A binder for this site on the UPF0178 protein GX750_01915, from a Clostridia bacterium, faced a problem of mixed chemistry. Exposed leucines and other nonpolar groups lay beside acidic side chains, with arginines nearby, and covering the former risked stripping water from the latter. All structures and binding effects described here were computed, and none was measured.

Target sequence: MRILVDADACPQTVMELLGAEALKRNLEVLFVTSLAHVREEERWQGYQFLIVDQLPEAVDLAIANRLRSGDLVVTQDYGLAALALGRGALALSPSGLIYDDDNIGALLSWRHLSAVQRRKGARVRGNIRDLKPQELLRFQDALNKVLGFG

Starting binder sequence: QSINLDNLSSKIIAAVIYLMYKALDRVLDEAGVSEKKKKSLLDEFESGTSKIKSIEELKEVAEDFIKKFKSEGNDKFNDFAVIVEKFIKILLR

Backbone model:
Amino acid sequence: MRILVDADACPQTVMELLGAEALKRNLEVLFVTSLAHVREEERWQGYQFLIVDQLPEAVDLAIANRLRSGDLVVTQDYGLAALALGRGALALSPSGLIYDDDNIGALLSWRHLSAVQRRKGARVRGNIRDLKPQELLRFQDALNKVLGFG
Amino acid sequence: QSINLDNLSSKIIAAVIYLMYKALDRVLDEAGVSEKKKKSLLDEFESGTSKIKSIEELKEVAEDFIKKFKSEGNDKFNDFAVIVEKFIKILLR
């Protein structure tokens, strides 16, 4: 199993958790990031990054193009998650939502409406805030479930 | 023949339409078009893709949008054409 991560939309604490779990369990994790979001700090040393073009949705394209059955995709993007499920992969959000065939159809329709509402009335902390401890535990629990460690 | 198989194919097409819509939204922001023109073009894309049930239909709609955008001569619309071509190739895998 390989884990593909949209690193441009992933909290740093989630990336650190994924790195630690990958090392502990000997899993390959690839962090896909755009050139504008390249992480150069020493704590990311040893992480596998794929740096992609500045085109819109270039991270999603790179993940979609590499995606294989049995991979796990970590993304906030419902379209990429749906595509992963369609290719026989697993998909998980950084917030701990496990995407599946039961929820993905509603998420695609609801996401359009929610995106419009968020742009007009709700503040989106457009970038990557640190998760609260309970949010990180939810992600860890979801990760354990999809990895079969349960 | 199960609902899951048919729904899964429709979900893959819906997923790619969603991703193309997001790409168009960003391309239009980068092109600096007015909010009114941006909404009009996004509505036209959504309308043109709302009835698609097959990859072939999506390819036709996407190619028509690419021709329209290339005729306008804005370099950012060339970026959208590249993105669409890449997503169509992923669908045909």
């Amino acid at each position: 199993m390989r884990i593909l991560v949209d690193a441009d939309a992933c909290p740093q604490t989630v990336m650190e958790l994924l790195g630690a779990e990958a090392l502990k369990r000997n899993l390959e994790v690839l962090f896909v990031t755009s050139l504008a979001h390249v992480r150069e700090e020493e704590r990311w040393q040893g992480y596998q990054f794929l740096i992609v073009d500045q085109l819109p949705e270039a991270v999603d394209l790179a993940i979609a193009n590499r995606l294989r059955s049995g991979d796990l995709v970590v993304t906030q993007d419902y379209g990429l998650a749906a595509l992963a499920l369609g290719r026989g992969a697993l998909a998980l959000s950084p917030s701990g939502l496990i995407y599946d065939d039961d929820n993905i159809g509603a998420l695609l329709s609801w996401r359009h409406l929610s995106a419009v509402q968020r742009r007009k009335g709700a503040r989106v902390r457009g970038n990557i805030r640190d998760l609260k401890p309970q949010e990180l535990l939810r992600f860890q629990d979801a990760l354990n479930k999809v990895l079969g460690f349960g | 023949q199960s609902i899951n198989l048919d729904n899964l194919s429709s979900k893959i097409i819906a997923a790619v339409i969603y991703l193309m819509y997001k790409a168009l939204d960003r391309v239009l922001d980068e092109a600096g078009v007015s909010e009114k023109k941006k909404k009009s073009l996004l509505d036209e894309f959504e309308s043109g893709t709302s009835k698609i049930k097959s990859i072939e239909e999506l390819k036709e709609v996407a190619e028509d949008f690419i021709k329209k955008f290339k005729s306008e001569g804005n370099d950012k619309f060339n970026d959208f054409a590249v993105i669409v071509e890449k997503f169509i190739k992923i669908l045909l895998r």

The binder was a 93-residue helical miniprotein that met the target mainly through helices 1 and 4. Every swap below was made in the binder.

## Mutant 1: L91W

Leu91, in helix 4, only grazed the target's Arg87. Its swap to tryptophan was predicted to impair binding. The larger ring made no closer contact, and although the binder's Ile12 gained packing on target Leu83, its Arg93 lost a hydrogen bond to the backbone of target Asn65. The bulk may have disturbed the end of the helix.

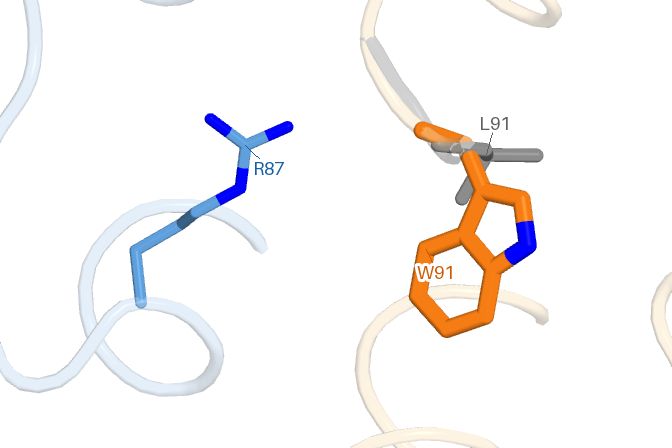
L91W beside target Arg87, with the old side chain gray, the new one orange and target residues blue. The close-ups each come from a single predicted structure, whose polar contacts are dashed; the text counts only contacts that most of the models share.

## Mutant 2: L19Q+E46P+R93T

Leu19 in helix 1 packed on target Asp60 and Gly79, Glu46 in helix 2 brushed target His112, and the terminal Arg93 hydrogen-bonded to the backbone of target Asn65 and Leu67. The mutant scored below the running best, still the starting design. Gln19 hydrogen-bonded to target Asp77 and Pro46 lay against Trp110, while Thr93 merely skimmed Arg87. These gains probably did not repay the lost packing and backbone bonds, though no swap was tested alone.

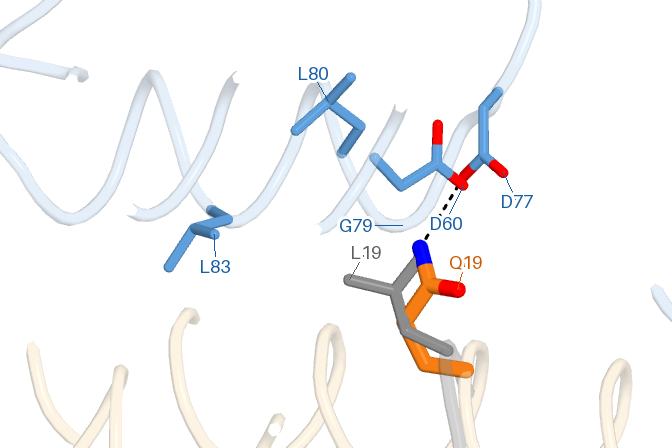
L19Q among target Asp60, Asp77, Gly79, Leu80 and Leu83.

## Mutant 3: A23I+I90Q+R93Q

Ala23 in helix 1 lightly touched target Pro56 and Glu57. Ile90 in helix 4 packed on target Ala64 and Asn65, with a backbone hydrogen bond to Arg87, and Arg93 held the target's backbone nearby. Together the swaps were predicted to impair binding. Ile23 pressed on target Glu57, Gln90 hydrogen-bonded to Asn65 but left Ala64, and Gln93 found no lasting partner. A looser hold at the binder's C-terminus was one plausible cause.

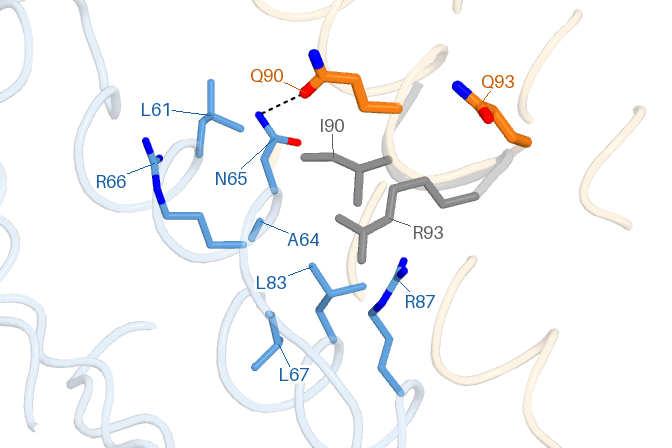
I90Q and R93Q near target Ala64, Asn65, Leu67 and Arg87.

## Mutant 4: K22Q

Lys22, in helix 1, formed salt bridges with target Glu57 and Asp77. Glutamine left predicted binding about the same and was not carried forward. It hydrogen-bonded to Asp77, while the binder's Lys11 gained packing on target Leu85. Pairing charges carries a cost in lost hydration, which may explain why a neutral donor served about as well.

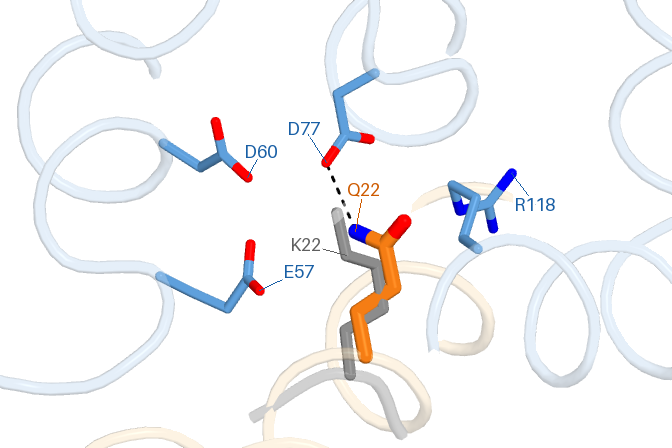
K22Q with target Glu57, Asp60 and Asp77.

## Mutant 5: F87Y

The binder's Phe87, in helix 4, rested on target Leu61. Adding a hydroxyl to its ring was predicted to improve binding greatly, and this mutant became the running best. Tyr87 packed on the same leucine with no new hydrogen bond to the target, so the contacts did not explain the gain. A ring with a polar tip may have better suited a leucine next to the target's acidic Asp60.

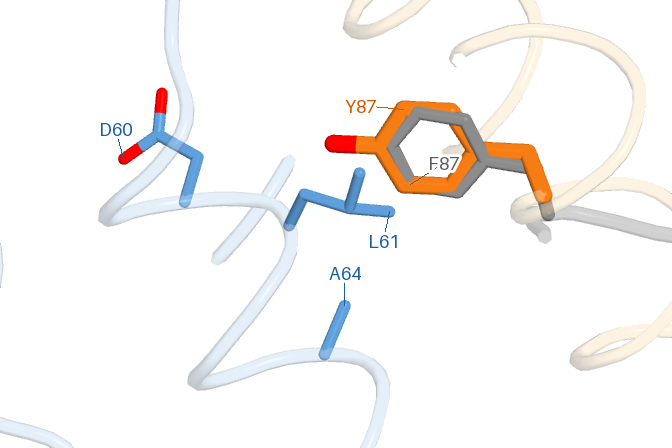
F87Y alongside target Asp60, Leu61 and Ala64.

## Mutant 6: K38R+I83Y+K86L

Lys38 in helix 2 had no regular partner, while in helix 4 Ile83 packed on target Pro56 and Lys86 on target Leu61. This combination scored far below the running best. The binder shifted, Tyr83 moved onto target Glu57 and Leu61, Leu86 stayed on Leu61, and Arg38 came near the like-charged target Arg118. The binder's Lys22 also lost its salt bridge to Glu57. Crowding and charge repulsion could both have contributed.

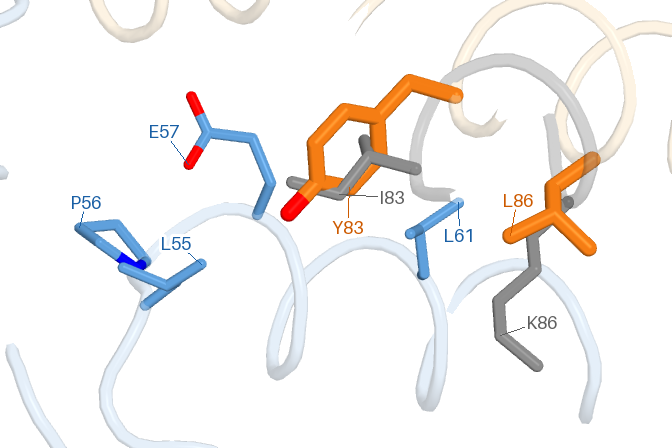
I83Y and K86L with target Leu55, Pro56, Glu57 and Leu61.

## Mutant 7: D6K+A15G+I52V

Asp6 in helix 1 and Ile52 in a loop made no lasting target contact, whereas Ala15 in helix 1 packed on target Ala82 and Leu83. The mutant was predicted to improve binding and became the running best, with F87Y retained. Lys6 and Val52 remained clear of the target, and Gly15 touched it only faintly.

The binder settled differently, however: its Lys11 packed on target Leu85, its Ile12 on Leu83, and its Tyr18 on Leu113 in place of Arg111. Removing a methyl group may have let helix 1 reseat, but the glycine's effect was not isolated.

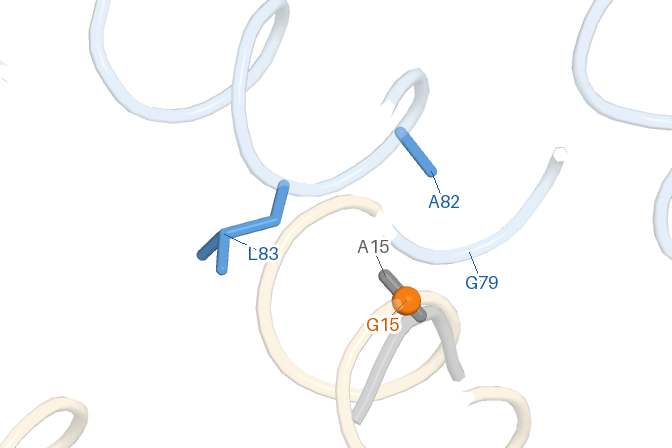
A15G facing target Gly79, Ala82 and Leu83.

## Mutant 8: I3P+S71K+D79E

Ile3 in helix 1 and Ser71 in helix 3 lacked steady partners, and Asp79 in helix 4 lay against target Leu55 and Pro56. The mutant scored level with the running best and was set aside. Pro3 grazed target Gly105, Lys71 stayed free, and Glu79 kept only the Leu55 contact. These positions seemed peripheral enough to tolerate the changes.

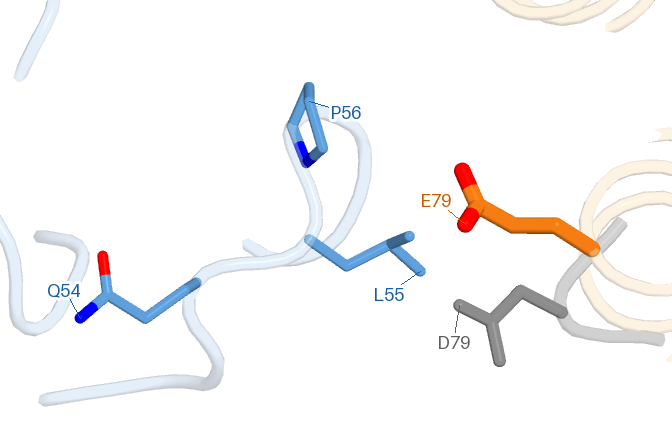
D79E near target Gln54, Leu55 and Pro56.

## Mutant 9: A14H+V27S+E30R

Along helix 1, Ala14 brushed target Leu108, Val27 packed on target Pro56, and Glu30 just reached that proline. Predicted binding hardly changed, so the running best stood. His14 still only brushed Leu108 and Ser27 lost contact, but Arg30 packed on target Leu55 and formed a salt bridge with Glu57. The binder's Ile3 and Leu5 also gained packing. Gains and losses may have cancelled.

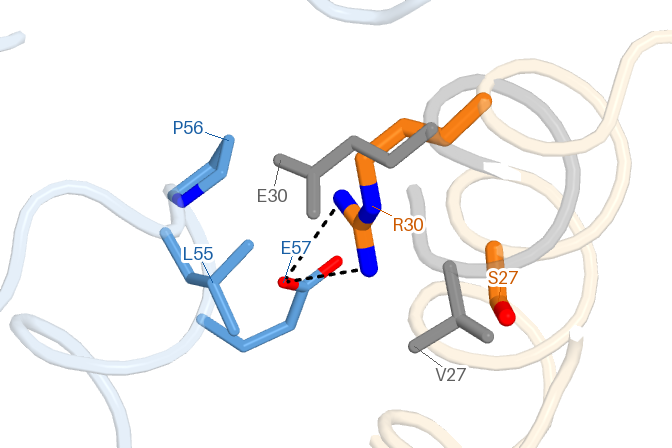
E30R and V27S beside target Leu55, Pro56 and Glu57.

## Mutant 10: Y18K+L19K+E46P

Tyr18 in helix 1 spread across target Asp77, Tyr78, Gly79, Leu108 and Leu113, and Leu19 covered target Asp60, Gly79 and Leu80. Glu46 packed on target Trp110 and hydrogen-bonded to Ser114. The swaps were predicted to impair binding.

In a shifted arrangement, Lys18 kept only target Gly79 and Leu108, Lys19 formed salt bridges with Asp60 and Asp77 but left Leu80, and Pro46 lost contact. The new ion pairs apparently could not replace nonpolar packing, although the proline may also have distorted helix 2.

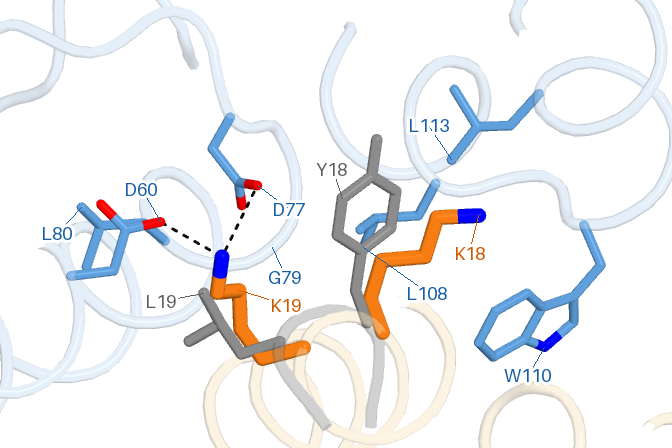
Y18K and L19K among target Asp60, Asp77, Gly79, Leu80, Leu108 and Leu113.

## Mutant 11: K22W+I83M+R93D

Lys22 paired with target Glu57, Asp60 and Asp77, Ile83 packed on target Leu55 and Pro56, and Arg93 hydrogen-bonded to target Asn65. The result scored far below the running best. Trp22 made only glancing contact with the acids, Met83 moved to Glu57, and Asp93 lost the bonds to Asn65. Since glutamine had been tolerated at position 22, lost charge there seemed an incomplete explanation; the ring's bulk or either other swap may have mattered more.

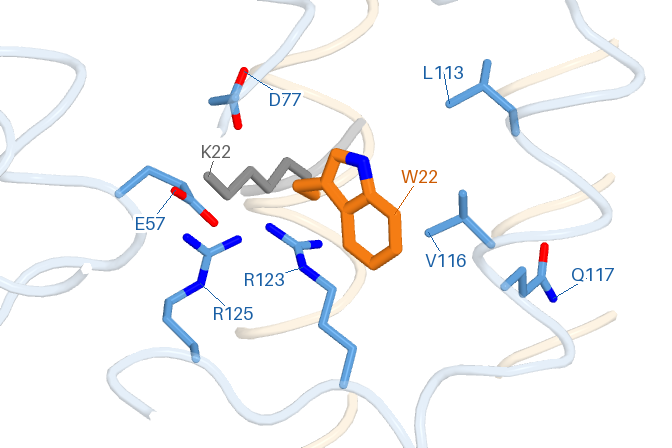
K22W with target Glu57, Asp77, Leu113 and Gln117.

## Mutant 12: D64S

The binder's Asp64, in helix 3, had no persistent target contact. With serine there, predicted binding was essentially unchanged, and the swap was not kept. Ser64 made no contact either, so the position probably lay too far away to matter.

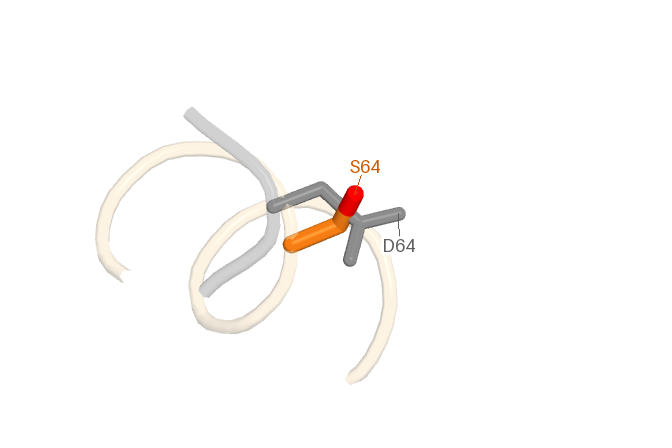
D64S, with no target residue close enough to be drawn.

## Mutant 13: K11Y+R26A+K39D

Lys11 packed on target Leu85 and Gly86 and paired with Asp101. Arg26, also in helix 1, packed on target Pro56 and paired with Glu57 but sat near the like-charged Arg125. Lys39 in helix 2 grazed target Arg118. The mutant scored about even with the running best, which stayed in place. Tyr11 packed on target Asp101, Ile104 and Gly105, Ala26 still touched Glu57, and Asp39 had no partner. New packing and reduced repulsion may have offset the lost salt bridges.

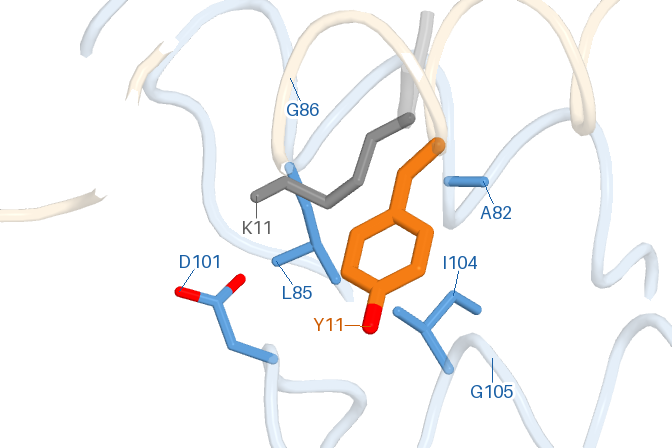
K11Y among target Leu85, Gly86, Asp101, Ile104 and Gly105.

## Mutant 14: K68T

Lys68, in helix 3, lay away from the target. Threonine made no clear difference to predicted binding and was not adopted. Thr68 likewise touched nothing on the target, and a new contact between the binder's Leu5 and target Gly105 evidently counted for little.

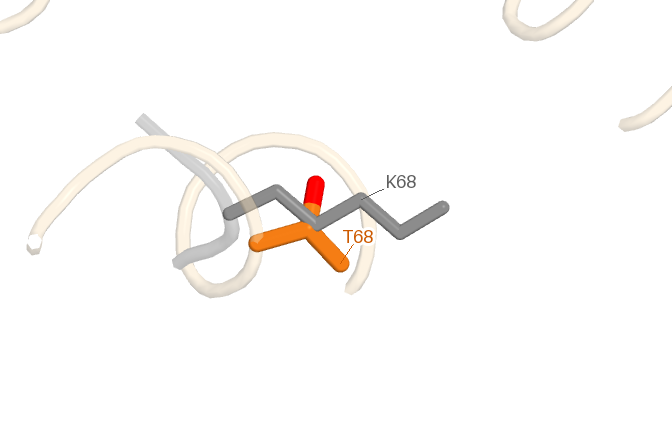
K68T, with no target residue near enough to show.

## Mutant 15: A23M+V82M+K86M

Ala23 skimmed target Pro56 and Glu57, Val82 in helix 4 skimmed target Leu55, and Lys86 packed on target Leu61. The methionines were predicted to impair binding. Met23 pressed on Glu57, while Met82 and Met86 kept their predecessors' contacts. The binder's Ile12 lost target Leu83 and its Leu19 lost Leu80, suggesting that added bulk unsettled helix 1.

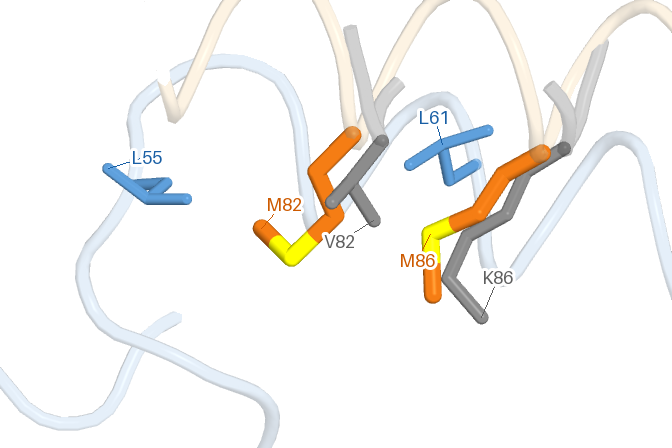
K86M and V82M beside target Leu55 and Leu61.

## What the predictions favored

The best design overall was mutant 7, carrying D6K+A15G+I52V+F87Y. It scored far above the start, and its interface was modelled with confidence.

Final binder sequence: QSINLKNLSSKIIAGVIYLMYKALDRVLDEAGVSEKKKKSLLDEFESGTSKVKSIEELKEVAEDFIKKFKSEGNDKFNDFAVIVEKYIKILLR

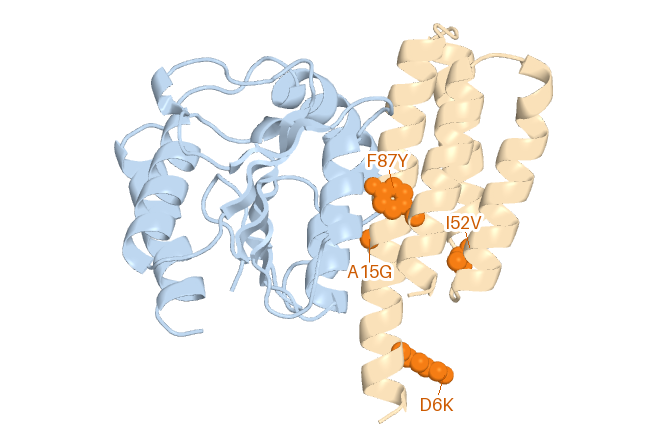
The whole final complex, with the target pale blue, the binder pale orange and side chains that differ from the start as orange spheres.

The predictions favored a closely seated helix 1, with binder Ile12 on target Leu83 and Gly86, a small residue at 15, and Tyr18 and Leu19 covering the surface around target Gly79. Binder Tyr21 and Glu46 reached target Trp110 and Ser114. Facing the target's acids, position 22 accepted a charged or neutral hydrogen-bond donor.

Along helix 4, the predictions favored branched nonpolar side chains at 83 and 90, against target Pro56 and Ala64, followed by Arg93 bonding to target Asn65. Tyrosine at binder position 87, on target Leu61, was the only swap shown to improve predicted binding by itself.

They disfavored tryptophan at 91 and, though only in combinations, larger side chains at 23, tryptophan at 22, polar replacements for Leu19, proline at 46, and loss of Ile83, Lys86 or Arg93. Extra salt bridges brought no evident predicted gain where they came at the expense of packing.